The target is an HTH arsR-type domain-containing protein from Actinomycetes.

Target sequence: MKDRELFHPEAGDISLDAILGALSDPIRRDVLRRIADEGALYCGDLSYDVVKSTMSHHFRVLRESGLMHTEREGKHRRITRRDNVIEQRFPGLLAAVGLPAGKGQWPD

Starting nanobody binder, numbered sequentially: QWQLVESGGGLVQAGGSLRLSCTASGFTFSISVMGWYRQTAGNEREWVALISSSGITVYADSVKGRFTISRDNAKNTVYLQMNSLKPEDTAVYYCTAFAVPEGETRWPLYWGQGTPVTVSS

Folding the sequences together gives this model.
Amino acid sequence: MKDRELFHPEAGDISLDAILGALSDPIRRDVLRRIADEGALYCGDLSYDVVKSTMSHHFRVLRESGLMHTEREGKHRRITRRDNVIEQRFPGLLAAVGLPAGKGQWPD
Amino acid sequence: QWQLVESGGGLVQAGGSLRLSCTASGFTFSISVMGWYRQTAGNEREWVALISSSGITVYADSVKGRFTISRDNAKNTVYLQMNSLKPEDTAVYYCTAFAVPEGETRWPLYWGQGTPVTVSS
């Protein structure tokens, strides 16, 4: 089970408090904005002036809030947004906080 | 049924402070996400701050560190304390409420009438 240690909440378990908590940090908001601009990223493509353990914490908070999906590709971790699930659960939330759905992830 | 009434807007000099209030009625305030948006002339409304029912706050980057959102559930009131005001903060400020929408309605669902804030240089 390559992803058993990477928790992603089911759509019905995504909480608004967890989402707002994840969005309270400017690095986490910038990660989400970069994914929308570029479609998908690898964790190694992101460079912030913080140590690796701090970035791992940010990625975990984003993943466990339901905002971000993480998938292993060999030695790399590919990160994408879960915009279709968020829009289904909380229509308009992403646009309301300036993080509208990225390319190919917005429900038609 | 929802009513949101803003107050506290006005004219203030740059560097000054202003406190906005918004009183809500016609819904269960204690479980709602409350917020403030603003609109400058010729632009779309932009979010300023949100506060969850449990007190989690989120701020737009342009106001973080200067603005504080708070709520008093006993008074059904949300506040926006605005410090270190700049001329670019000039806007009409809207109180908003987010409720879990039925179907595919957009969020936020409810808006106040707006309270104008002018920051002079």

All structures and binding effects here are computational predictions, not laboratory measurements.

Problem: The binder takes two substitutions, threonine 28 to isoleucine and proline 108 to threonine. What happens to binding?

Solution: Predicted binding increases, and both are kept. Neither new residue, in CDR1 and CDR3 respectively, touches the target steadily. Elsewhere, binder Leu50, Phe98 and Leu109 gain contacts with target Val97, Leu93 and Ala96, while binder Trp107 loses a backbone hydrogen bond, so the benefit may be indirect.

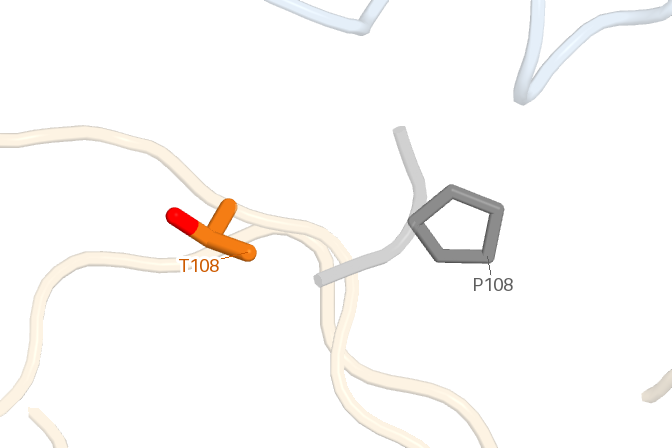
Proline 108 to threonine (old side chain gray, new orange), with no target residue, otherwise blue, close enough to draw. Dashes in these pictures mark polar contacts in a single prediction; a bond that most other predictions lack is treated as absent in the text.

Problem: Does isoleucine 31 to tyrosine reduce the binder's affinity?

Solution: Yes, predicted affinity falls sharply. This CDR1 position loses only a glancing contact with target Leu16, too little to explain the drop.

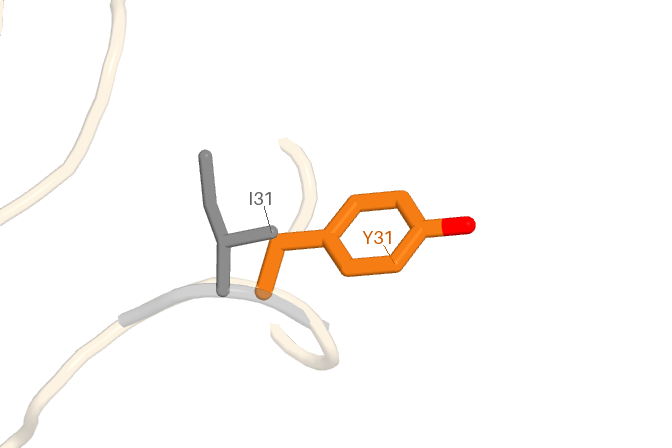
Isoleucine 31 to tyrosine, with no target residue nearby.

Problem: In which direction do serine 52 to threonine and isoleucine 56 to threonine push binding?

Solution: Downward, the model predicts. Both CDR2 threonines hydrogen-bond to target Asp17 and touch Leu20, but binder Val33 loses its own contact with that leucine. The extra polar bond may not repay weaker hydrophobic packing.

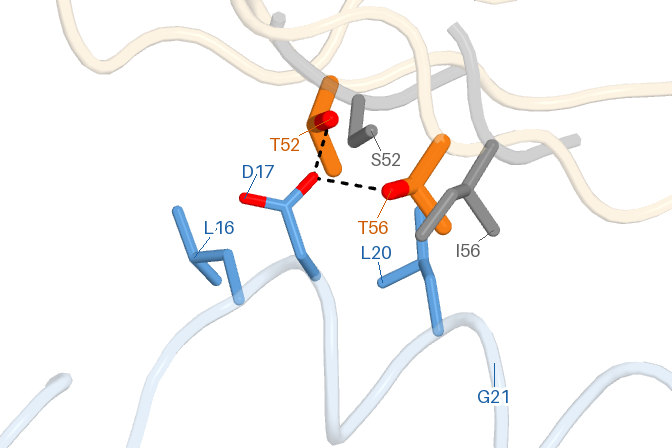
Serine 52 and isoleucine 56 to threonine, beside target Leu16, Asp17 and Leu20.

Problem: Would threonine 105 to proline make the binder behave differently from the best design so far?

Solution: No, predicted binding is essentially unchanged, and the substitution is dropped. Neither residue at this CDR3 position steadily contacts the target.

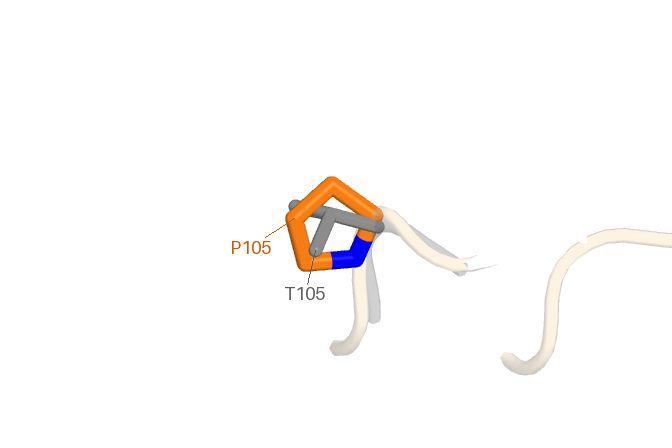
Threonine 105 to proline, with no target residue nearby.

Problem: Does serine 52 to phenylalanine raise binding?

Solution: It doesn't; computed binding is flat, and serine stays. A hydrogen bond to target Asp17 gives way to packing against Leu20, Leu23 and Val97. The binder shifts, and its Ser54 also releases that aspartate, so hydrophobic gains may cancel polar losses.

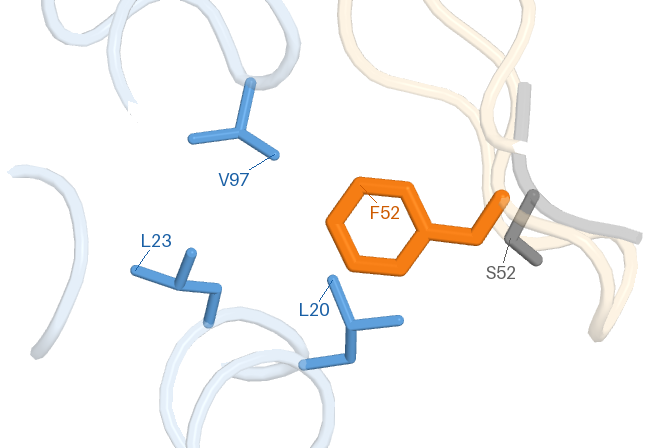
Serine 52 to phenylalanine, beside target Leu20, Leu23 and Val97.

Problem: What happens to binding with valine 58 to isoleucine and threonine 108 to serine?

Solution: It is expected to stay about level, and neither is kept. In CDR2, Ile58 covers target Leu20, Leu23 and Ser24, as the similar valine does, while binder Ser108 only grazes target Pro91.

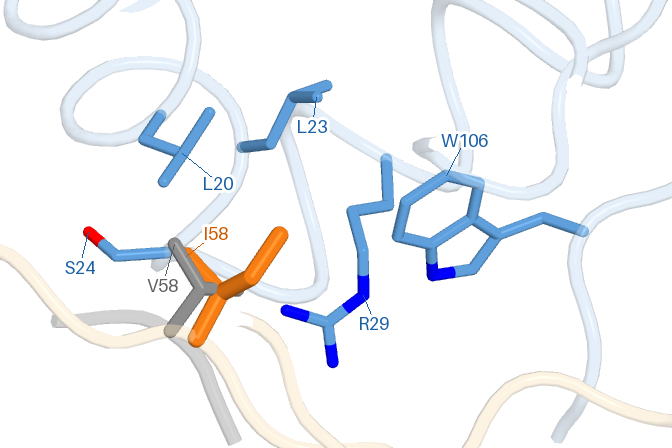
Valine 58 to isoleucine, beside target Leu20, Leu23 and Ser24.

Problem: Do isoleucine 31 to tyrosine and leucine 109 to tyrosine reduce affinity?

Solution: Yes, the predicted loss is large. CDR3 position 109 rests against target Ala96 either way, while binder position 31 again loses its light touch on target Leu16. Round two suggests that Tyr31 alone could account for the fall.

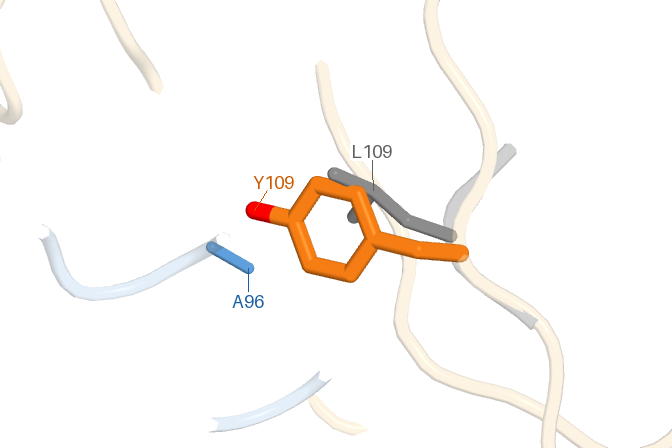
Leucine 109 to tyrosine, beside target Ala96.

Problem: Which way does binding move with serine 54 to histidine, isoleucine 56 to asparagine, valine 58 to methionine and phenylalanine 98 to tyrosine?

Solution: Upward in the prediction, and all four carry forward. In CDR2, His54 packs against target Asp17 and hydrogen-bonds to it, Asn56 bonds to that residue's backbone, and the longer Met58 reaches target Val97. In CDR3, Tyr98 retains ring contacts with target Leu16, Phe90 and Leu93, while its hydroxyl bonds to the backbone of Phe90 and Pro91. This round cannot assign credit to any one substitution.

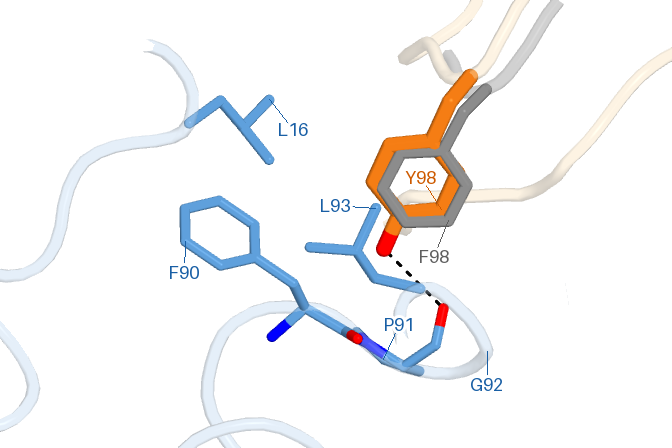
Phenylalanine 98 to tyrosine, beside target Leu16, Phe90, Pro91 and Leu93.

Problem: Would methionine 58 to glycine and tyrosine 98 to tryptophan change binding from that of the best design so far?

Solution: Yes, it is predicted to be far weaker. The model finds no reliable placement for the binder, so the new contacts are unknown. Glycine removes the side chain that meets target Leu23 and Val97, and tryptophan may be too bulky for the tyrosine's site.

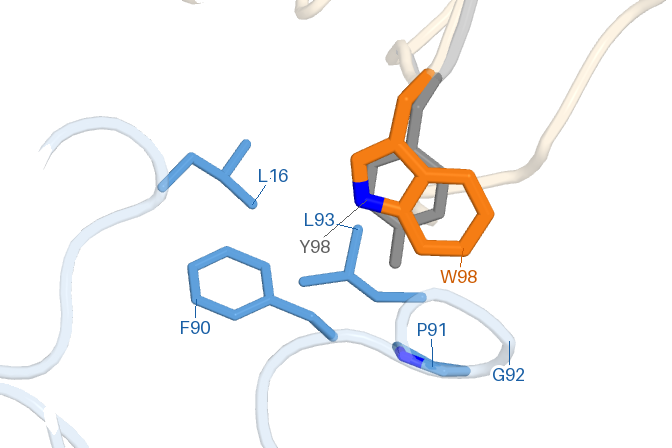
Tyrosine 98 to tryptophan, overlaid on the earlier pose beside target Leu16, Phe90 and Leu93.

Problem: Does asparagine 56 to isoleucine raise binding?

Solution: It does in the model, and this reversion is kept. Ile56 gives up the hydrogen bond to the backbone of target Asp17 and packs against Asp17 and Leu20, while binder Met58 gains contact with the same leucine. Hydrophobic cover seems more valuable here than that bond.

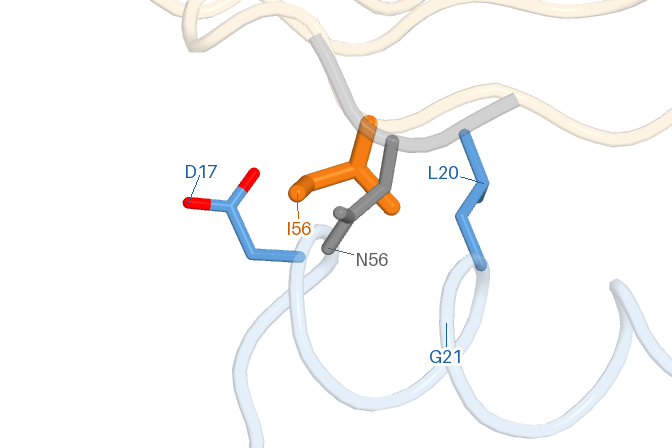
Asparagine 56 to isoleucine, beside target Asp17, Leu20 and Gly21.

Problem: This round introduces histidine 54 to asparagine and arginine 106 to asparagine. What happens to binding?

Solution: Predicted binding decreases. Asn54 loses the histidine's hold on target Asp17, a plausible cause. CDR3 position 106 has no steady contact either way, but neighboring Trp107 leaves target Phe90, so either substitution could contribute.

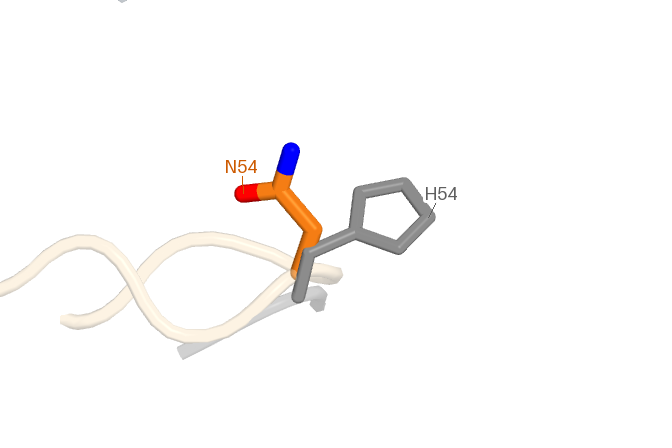
Histidine 54 to asparagine, with no target residue nearby.

Problem: Do leucine 50 to phenylalanine, serine 52 to arginine, tyrosine 98 to methionine and leucine 109 to tyrosine reduce affinity?

Solution: Yes, computed affinity drops steeply, and no dependable bound arrangement emerges. Binder Leu50 and Leu109 only brush the target beforehand, while Ser52 bonds to target Asp17. Enlarging all three may crowd the interface, and Met98 lacks tyrosine's ring and hydroxyl.

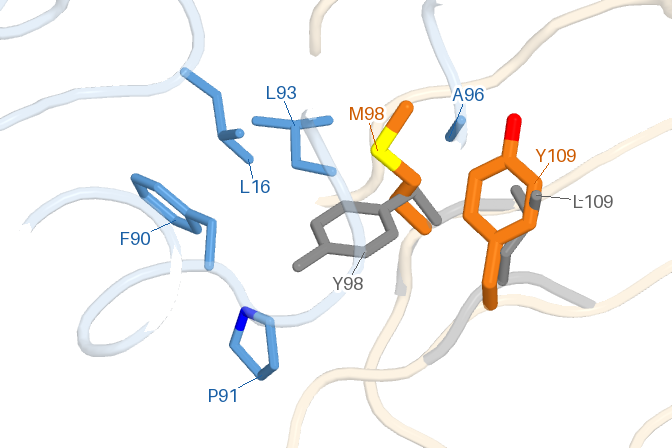
Tyrosine 98 to methionine and leucine 109 to tyrosine, overlaid on the earlier pose beside target Phe90, Leu93 and Ala96.

Problem: In which direction does tyrosine 98 to leucine push binding?

Solution: Downward, by prediction. Leu98 keeps contact with target Leu93 but loses Leu16, Phe90 and both backbone hydrogen bonds. The binder shifts, and its framework Trp47 stops packing against target Arg29 and Val97, suggesting that tyrosine anchors the wider interface.

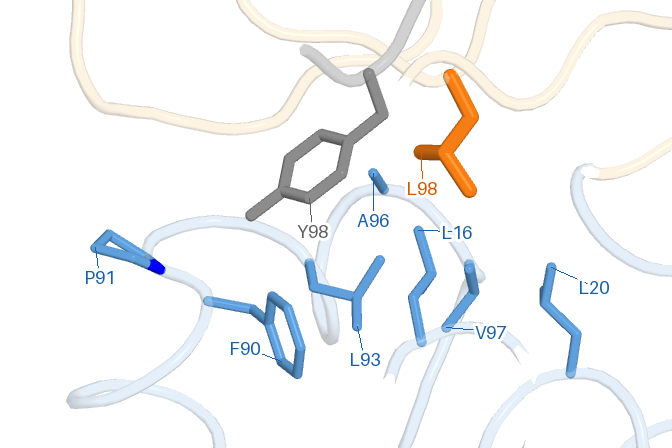
Tyrosine 98 to leucine, beside target Leu16, Phe90, Pro91 and Leu93.

Problem: Would isoleucine 31 to tyrosine and isoleucine 56 to aspartate alter binding relative to the best design so far?

Solution: Yes, it is expected to weaken. Neither new residue holds a steady contact. Asp56 forfeits packing against target Asp17 and Leu20 and may be repelled by the former, but Tyr31 is unfavorable alone in round two, so the blame is uncertain.

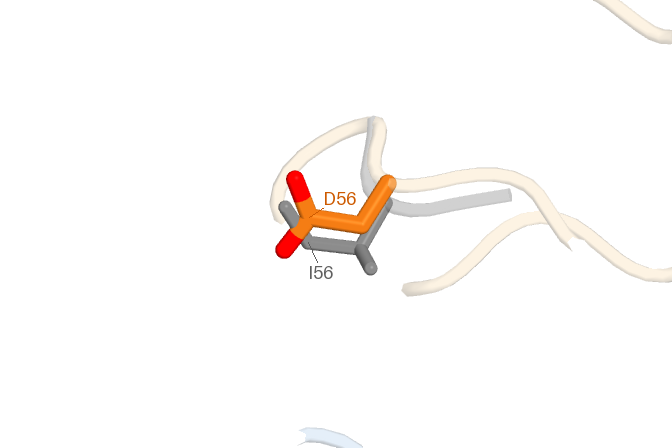
Isoleucine 56 to aspartate, with no target residue nearby.

Problem: Do methionine 58 to tryptophan and tyrosine 98 to valine raise binding?

Solution: They don't; they lower predicted binding greatly. The binder shifts, with Trp58 touching target Leu20, Gly21 and Ser24 but losing Leu23 and Val97. Binder Val98 trades all of tyrosine's contacts for target Val97. Both side chains may fit their sites poorly.

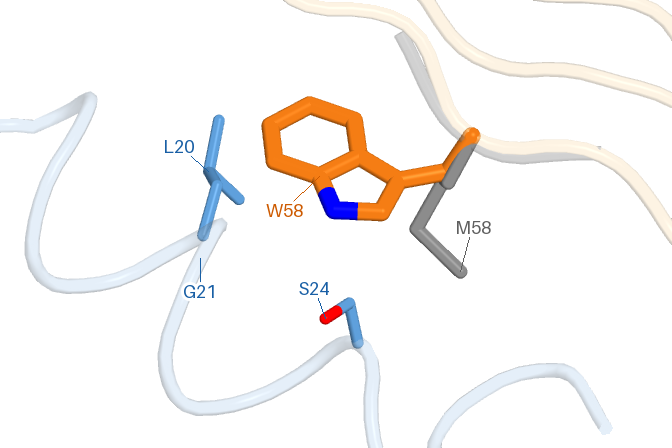
Methionine 58 to tryptophan, beside target Leu20, Gly21 and Ser24.

Problem: What happens to binding with tyrosine 98 to leucine and arginine 106 to phenylalanine?

Solution: Modelled binding decreases sharply. The pose shifts, and Leu98 again retains only target Leu93. Binder Phe106 gains contacts with target Pro91 and Gly92, but these apparently cannot replace the tyrosine's.

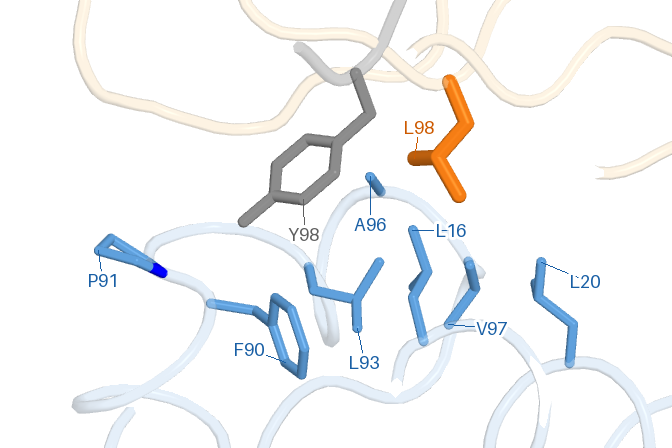
Tyrosine 98 to leucine, beside target Leu16, Phe90, Pro91 and Leu93.

The best design overall comes from round ten and is predicted to bind far better than the start. It carries threonine 28 to isoleucine, serine 54 to histidine, valine 58 to methionine, phenylalanine 98 to tyrosine and proline 108 to threonine.

Final sequence: QWQLVESGGGLVQAGGSLRLSCTASGFIFSISVMGWYRQTAGNEREWVALISSHGITMYADSVKGRFTISRDNAKNTVYLQMNSLKPEDTAVYYCTAYAVPEGETRWTLYWGQGTPVTVSS

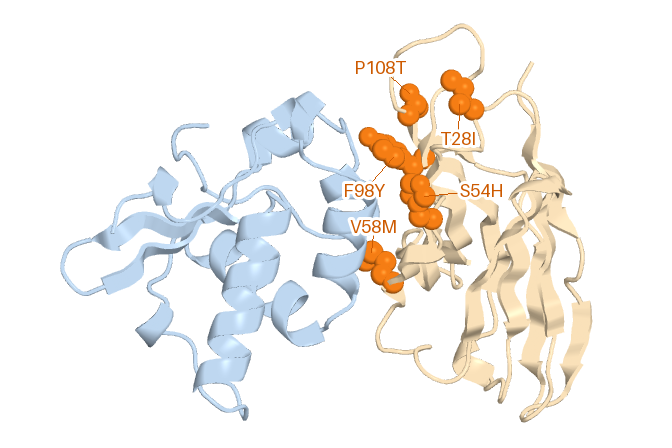
The final complex, with the target pale blue, the binder pale orange and the substituted side chains as orange spheres.

The predictions favor a binder that covers this target's hydrophobic helical surface and bonds to nearby polar groups. At binder position 98 they prefer tyrosine, whose ring meets target Leu16, Phe90 and Leu93 while its hydroxyl bonds to the loop backbone. In CDR2, they favor hydrophobic Ile56 and Met58 over target Leu20, with small Ser52 and polar His54 hydrogen-bonding to target Asp17. Binder Val33 adds packing, and framework Tyr37, Trp47 and Asp61 supply backbone bonds to target Ala96 and Val97 and a salt bridge to Arg29, though these four binder positions go untested.

The predictions disfavor tyrosine at binder position 31 and leucine at 98, and prefer isoleucine to asparagine at 56. Less certainly, because these come only in combination, they argue against threonine or aspartate at 56, asparagine at 54, glycine or tryptophan at 58, and tryptophan, methionine or valine in place of Tyr98.